Side-chain replacements in a nanobody modelled against a Caenorhabditis VPS37 domain protein

The target is a VPS37 C-terminal domain-containing protein from Caenorhabditis.

Target sequence: MATQLEAMHMELARMDQELADLEVQLVDAHNDFDEFVGDFIDRGLPIQEGDFPDFLEHVDRIITLKERQNALEDRKAALERRVSDSCLVSPCPRLF

Starting nanobody, numbered sequentially along the chain: QVQLQESGGGLVQAGGSLRLSCAASGSLSNVLFMGWYRQAPGKQRELVAAITSRGVTKYANSVKGRFTISRDNAANTVYLQMNSLKPEDTAVYYCNVLKVTASREIEQYWGQGTQVTVSS

This is the structural model for those sequences.
């Protein structure tokens, strides 16, 4: 029980680090999109359907990263519930 | 579907100011950016200013320091404050919204345009 609980807390910490890394990647993806819009404006061209694939490339990256973040948040919430359920049997250390 | 309606255009003397508004109806979820374009007679439509979903603003070099784009999300409205107007700013100004659907398709919406005329 205690060793298994310690492993659960270690996994929660790893998930928190991965969530932090995903947030950095999301900020970078948004910054890249903002620069792309700026470069597009500097060229002075109107947006046409031929430009849509370039916009979608940025959007796909952002959506994909957000989907990964949401999935990891869901997995983290499930593990947090398992930790809480283990505490109903024995006192929980304040490790997280 | 999104519908866009511009207002605020008119006739103004050089050096004057105008504020354009673009009211949006319909869903504005998943907006990539909102922008203002302009088209003078005999010229191509050009992107003048844009505001991204995070609120970052971008401007064409010809209007930097004179024009300001902003938005009011509660009112579903985007604005273009136009100061120090010049005759070369005379054009029809169009509001534009670019958004993405849940199926990852780009949708582009245009207003009907509002005329801005700057007299010398």
């Amino acid at each position: 029980m205690a060793t298994q609980l310690e492993a659960m807390h270690m996994e929660l910490a790893r998930m928190d680090q991965e969530l932090a890394d995903l947030e950095v990647q999301l900020v970078d993806a948004h910054n890249d999109f903002d620069e792309f819009v700026g470069d597009f404006i500097d060229r002075g061209l109107p947006i046409q359907e031929g430009d849509f694939p370039d916009f979608l490339e940025h959007v796909d990256r952002i959506i994909t990263l957000k989907e990964r973040q949401n999935a990891l948040e869901d997995r983290k919430a499930a593990l947090e519930r398992r930790v809480s359920d283990s505490c109903l049997v024995s006192p929980c250390p304040r490790l997280f | 579907q999104v519908q866009l309606q511009e207002s605020g255009g008119g006739l103004v003397q050089a050096g004057g100011s105008l504020r354009l508004s673009c009211a949006a109806s319909g869903s504005l979820s998943n907006v990539l950016f909102m922008g203002w374009y302009r088209q003078a007679p005999g010229k191509q439509r050009e992107l003048v200013a844009a505001i991204t979903s995070r609120g970052v603003t971008k401007y064409a070099n010809s209007v930097k320091g004179r024009f300001t784009i902003s938005r009011d999300n509660a009112a579903n409205t985007v604005y273009l404050q136009m100061n120090s107007l010049k005759p070369e700013d005379t054009a029809v100004y169009y509001c534009n919204v670019l958004k993405v659907t849940a199926s990852r398709e780009i949708e582009q919406y245009w207003g009907q345009g509002t005329q801005v005329t700057v007299s010398s």

All structures and changes in binding described here are computational predictions, and none has been checked by experiment.

The first mutant carries R104→N in CDR3 and scores below the parent sequence, which is the best design so far and at this point the starting nanobody. R104 forms salt bridges with D60 and E67 of the target and rests against I63. With asparagine, the complex can no longer be modelled reliably. A short, neutral side chain presumably lacks both the reach and the charge to serve these acidic residues.

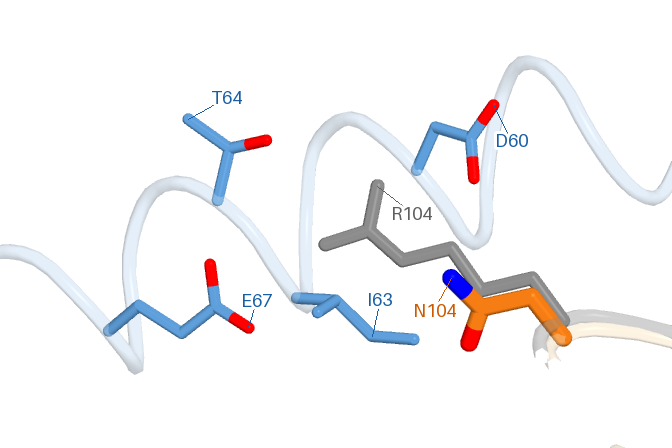
R104→N with target residues D60, I63, T64 and E67, showing the old side chain in gray, the new one in orange and the target's residues in blue. Only one of the repeated predictions is pictured each time, with dashes for its possible hydrogen bonds; the discussion ignores those that don't recur across predictions.

Combining F33→N in CDR1 with L98→I in CDR3 gives a predicted loss. In the parent sequence, the nanobody's F33 lies against target I47 and F55, and L98 also meets F55. The mutant has no dependable binding mode. Exchanging an aromatic ring for a small amide seems the harsher change on so hydrophobic a surface, but the two replacements cannot be separated here.

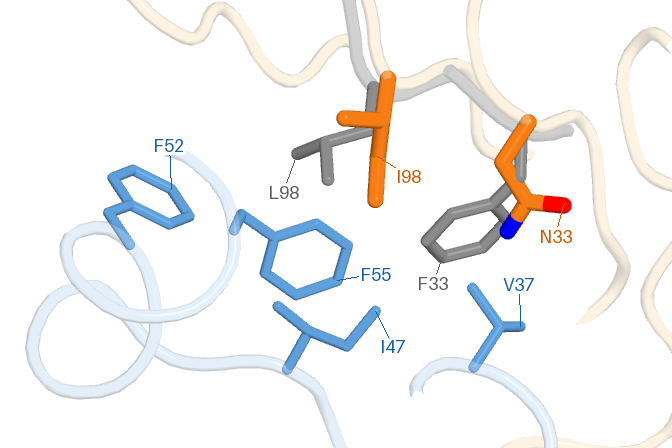
F33→N and L98→I with target residues V37, I47, F52 and F55.

The CDR3 pair A102→S and Q108→E also ranks lower. A102 has no persistent contact with the target, and Q108 only grazes I47 and F52, yet the placement of the mutant becomes uncertain. Such marginal contacts do not explain the outcome, and either replacement could be responsible.

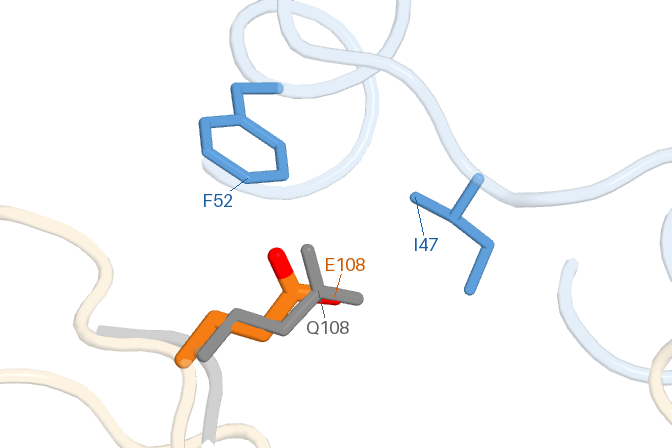
Q108→E with target residues I47 and F52.

R104→W is inferior by the score. Tryptophan lies along target V59, D60 and I63, but the salt bridges to D60 and E67 are gone, and the nanobody's T52 loses its packing against target D34. Since both a small amide and a large ring fall short of arginine, the positive charge is probably what this position needs, and hydrophobic area does not appear to make up for it.

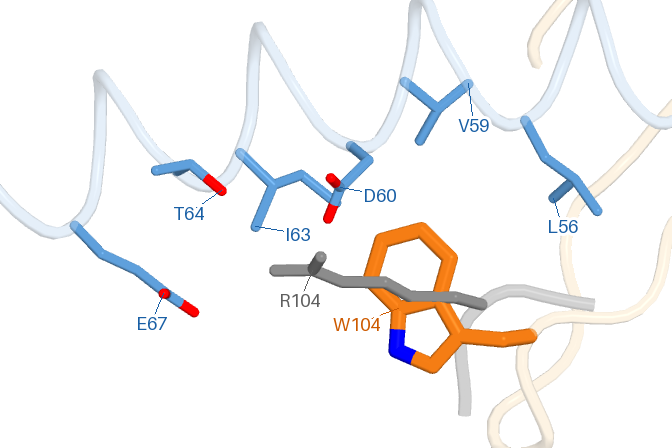
R104→W with target residues L56, V59, D60, I63, T64 and E67.

A mutant with T52→S and Y59→N, both in CDR2, comes out behind in the prediction. Serine keeps the hydrogen bond to target D34 but, lacking threonine's methyl group, gives up the packing against it. Y59 skims target I41 and D42, whereas asparagine skims only I41. New contacts appear elsewhere, from the nanobody's R45 to P46, A50 to I41 and Q108 to the backbone of I47. These do not rescue the mutant, and the loss cannot be assigned to either replacement.

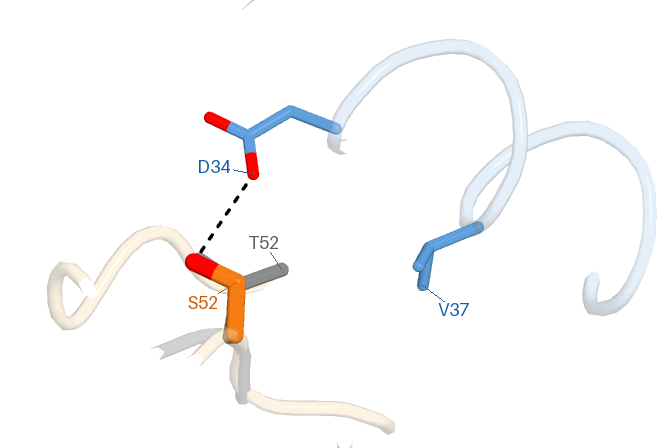
T52→S with target residues D34 and V37.

R54→L in CDR2 scores below the parent sequence. The arginine leans on target H30, hydrogen bonds to N31 and forms a salt bridge with D34. Leucine retains only the contact with H30. It can imitate the aliphatic stem of arginine but not the charged tip, which suggests that the polar interactions give R54 much of its value.

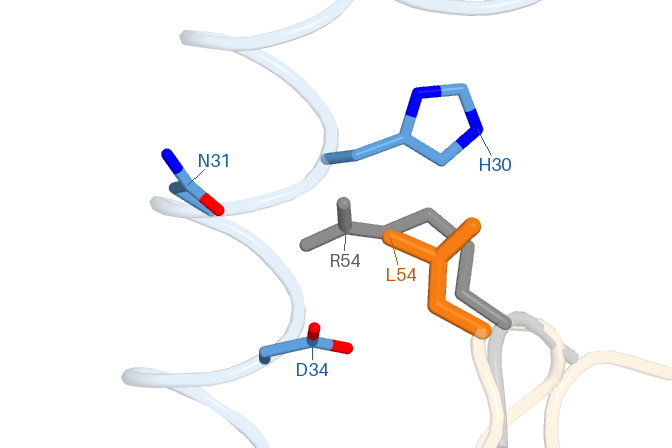
R54→L with target residues H30, N31 and D34.

On its own, Q108→E produces a predicted loss. The light contact of glutamine with target I47 and F52 gives way to a complex that cannot be placed with confidence, so this replacement could account for the earlier result without A102→S. Glutamate is nearly the same shape as glutamine, and the likely cost is a negative charge beside hydrophobic residues on an already acidic target.

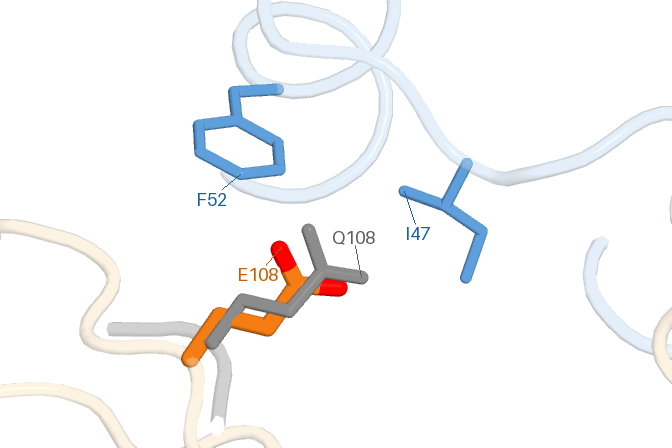
Q108→E with target residues I47 and F52.

T52→N ranks about level with the parent sequence. Asparagine preserves the hydrogen bond to target D34, though not the packing against it. Meanwhile, the nanobody's F33 gains a contact with V37, and R54 loses its hydrogen bond to N31. Position 52 thus seems to tolerate another small polar residue that can bond to D34. With no gain, threonine stays.

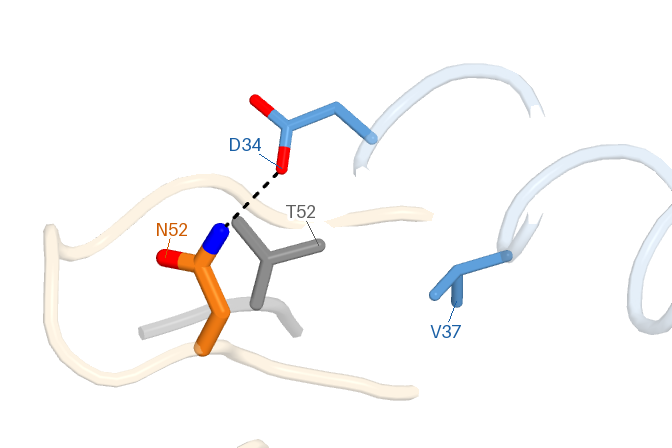
T52→N with target residues D34 and V37.

The prediction is also essentially unchanged by V100→L in CDR3. Leucine touches target V59 just as valine does, and the nanobody's I106 picks up a contact with F55. There appears to be room for a somewhat larger aliphatic side chain but no reward for it, and the replacement is not carried forward.

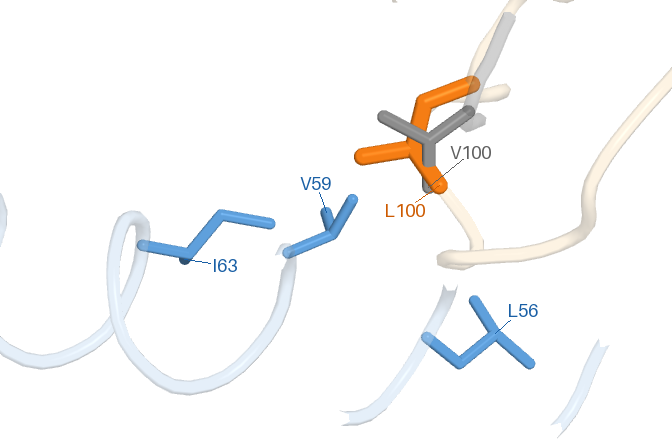
V100→L with target residues L56, V59 and I63.

With L98→S, the mutant ranks lower. Leucine sits against the ring of target F55, whereas serine loses that contact and only brushes I47. A new hydrogen bond from the nanobody's Q108 to the backbone of I47 is not enough to compensate. The small hydroxyl side chain probably leaves part of the hydrophobic surface poorly covered.

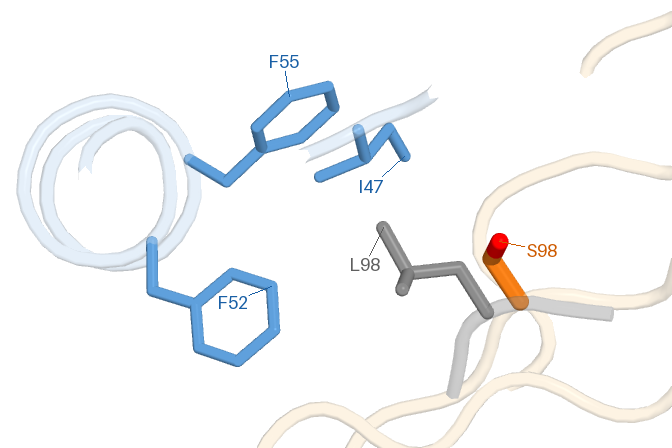
L98→S with target residues I47, F52 and F55.

V100→A together with I106→K, both in CDR3, is inferior by the score. The original residues cover neighboring nonpolar parts of the target, V100 at V59 and I106 at F52 and L56, and the mutant has no well-defined position on the target. Alanine shortens one side chain while lysine brings a charge to the other site. Either could disturb the packing, and their shares are unknown.

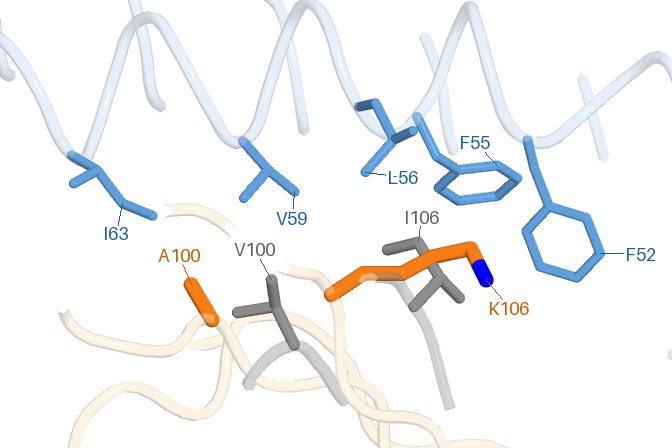
V100→A and I106→K with target residues F52, F55, L56, V59 and I63.

A50→N in CDR2 comes out behind in the prediction. Both alanine and asparagine make only faint contact with target V37 and I41, and the differences lie nearby. The nanobody's T52 loses its hydrogen bond and packing with D34, and R54 loses its hydrogen bond to N31. A larger, polar residue at position 50 may displace the loop enough to disrupt its neighbors.

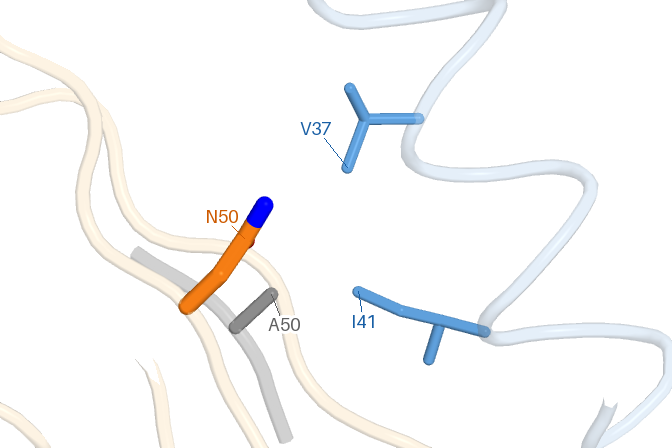
A50→N with target residues V37 and I41.

Q108→W scores below the parent sequence. Although glutamine lies at the fringe of the hydrophobic target residues I47 and F52, tryptophan yields no trustworthy model of the complex. The contacts offer no explanation, though the ring may simply be too bulky. Neither added charge nor added size has helped at this position.

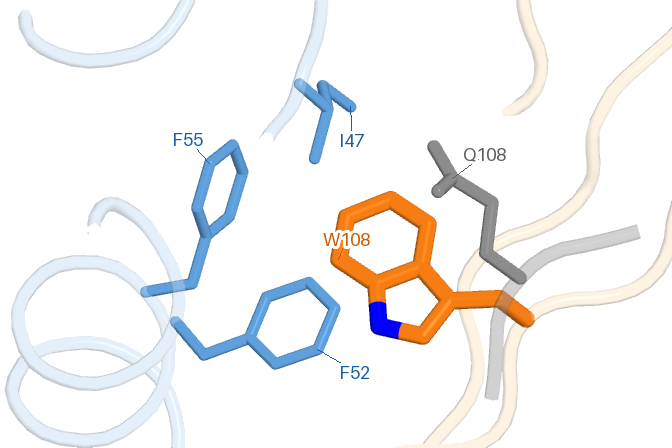
Q108→W with target residues I47, F52 and F55.

Pairing K58→D in CDR2 with V100→L leads to a predicted loss. K58 runs along target D34, G38 and I41, and V100 touches V59, but the mutant's binding mode is unresolved. Because V100→L was neutral alone, K58→D is the likely cause. Aspartate removes the long lysine stem and puts a negative charge near a helix that carries D34, E35 and D42.

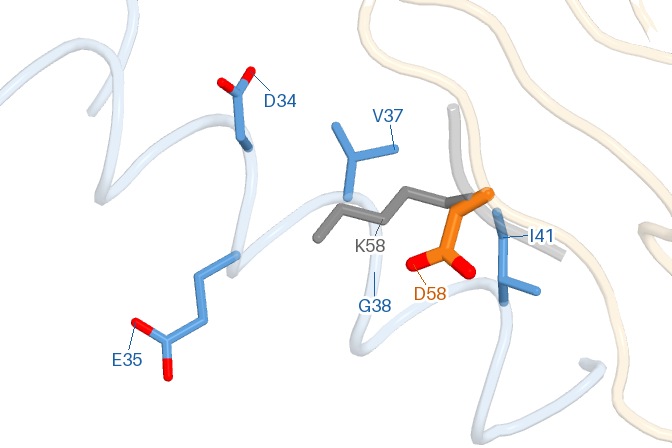
K58→D with target residues D34, E35, V37, G38 and I41.

The mutant with L32→F in CDR1 and V56→I in CDR2 scores far above the parent sequence. L32 touches the target's F33 and V59, and phenylalanine keeps these while extending to F55 and I63. Isoleucine at position 56 meets D34 much as valine did. Around them, the nanobody's F33 gains target V37, and T52 trades its packing against D34 for packing against target F33 and V37. The contacts point to the new ring, which spans hydrophobic residues from two helices, although this mutant alone cannot divide the credit. Both replacements enter the new parent sequence.

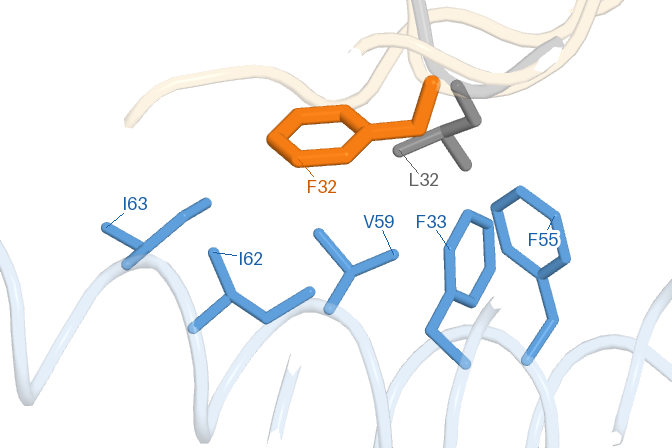
L32→F with target residues F33, F55, V59, I62 and I63.

On that background, Y59→S is superior by the score. Serine, like tyrosine, has only glancing contact with target I41 and D42, so its own contacts do not explain the gain. The adjacent framework engages more closely: the nanobody's E46 meets G44, and L47 touches F40 and forms a backbone-to-backbone hydrogen bond with G44. In exchange, T52 loses its contact with target F33, I56 with D34 and K58 with G38. Removing the ring may let the nanobody settle toward the target's loop. Asparagine here was part of a lower-ranked mutant, but with T52→S and a different background, so it is unclear whether any smaller residue would do. S59 is kept in the parent sequence.

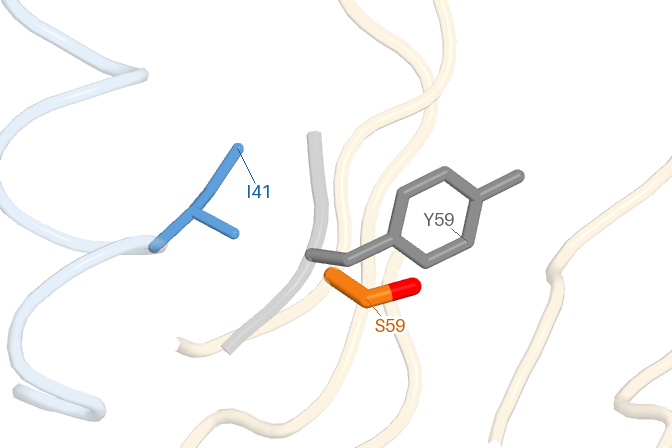
Y59→S with target residue I41.

I106→E brings a large predicted loss. In the current parent sequence, I106 nestles against target F52, F55 and L56, and glutamate retains only F52. The nanobody's F32 also loses F55, Y37 loses a hydrogen bond to the backbone of I47, and E46 leaves G44, while I56 and K58 regain their contacts with D34 and G38. A carboxylate is costly to bury among nonpolar side chains and seems to unsettle the wider interface. Along with the earlier mutant containing lysine, this suggests that position 106 should stay hydrophobic.

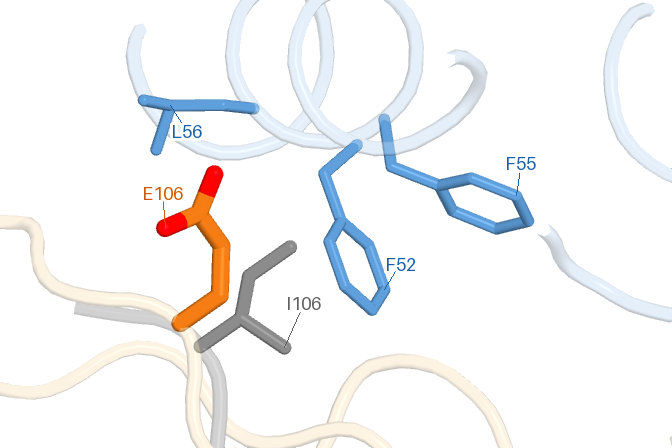
I106→E with target residues F52, F55 and L56.

The double reversion F32→L and S59→Y ranks far lower than the parent sequence. Leucine keeps target F33 and V59 but no longer reaches F55 or I63, and tyrosine remains marginal at I41 and D42. The nanobody's F33 loses V37, Y37 loses its bond to the I47 backbone, and L47 loses F40, although K58 recovers G38. This mutant differs from the starting nanobody only by V56→I, so that replacement cannot sustain the gains by itself. The result supports F32 as the main source of the earlier large improvement, though the two reversions share this loss.

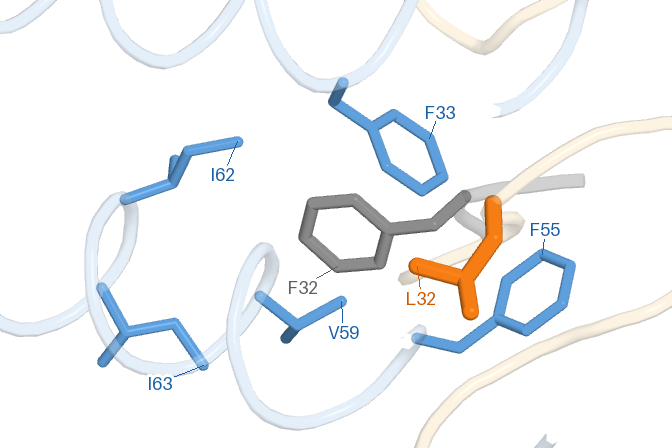
F32→L with target residues F33, F55, V59, I62 and I63.

The best design overall carries L32→F, V56→I and Y59→S. It ranks far higher than the starting nanobody, and its interface is predicted with confidence.

Final sequence: QVQLQESGGGLVQAGGSLRLSCAASGSLSNVFFMGWYRQAPGKQRELVAAITSRGITKSANSVKGRFTISRDNAANTVYLQMNSLKPEDTAVYYCNVLKVTASREIEQYWGQGTQVTVSS

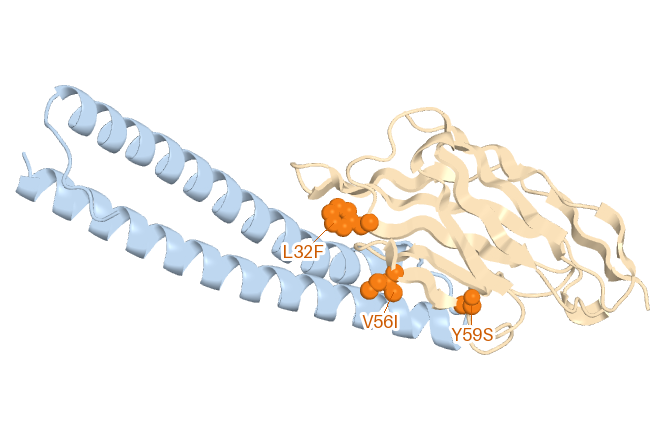
The whole final complex, with the target in pale blue, the nanobody in pale orange and the side chains that differ from the start as orange spheres.

The predictions favor a binder that covers the target's hydrophobic surface around F33, V37, I47, F52, F55, L56, V59 and I63. On the nanobody, this calls for an aromatic ring at position 32, supported by F33 and by aliphatic side chains at 98, 100 and 106, with either valine or leucine tolerated at 100. The acidic borders favor long, positively charged residues: R54 for target D34, K58 for D42, and R104 for D60 and E67. Position 52 suits a small hydrogen-bonding partner for D34, such as threonine or asparagine. Alanine at 50 and serine at 59 are preferred where the nanobody approaches target I41, and framework residues Y37, E46 and L47 meet the loop from G44 to I47.

The predictions disfavor small polar or charged residues over the hydrophobic surface, particularly at 98 and 106, and neutral substitutes for the arginines at 54 and 104. They also weigh against acidic residues at 58 and 108, asparagine at 50 and tryptophan at 108. Added bulk is favored where it reaches more nonpolar surface without giving up a charged interaction, as phenylalanine appears to do at position 32.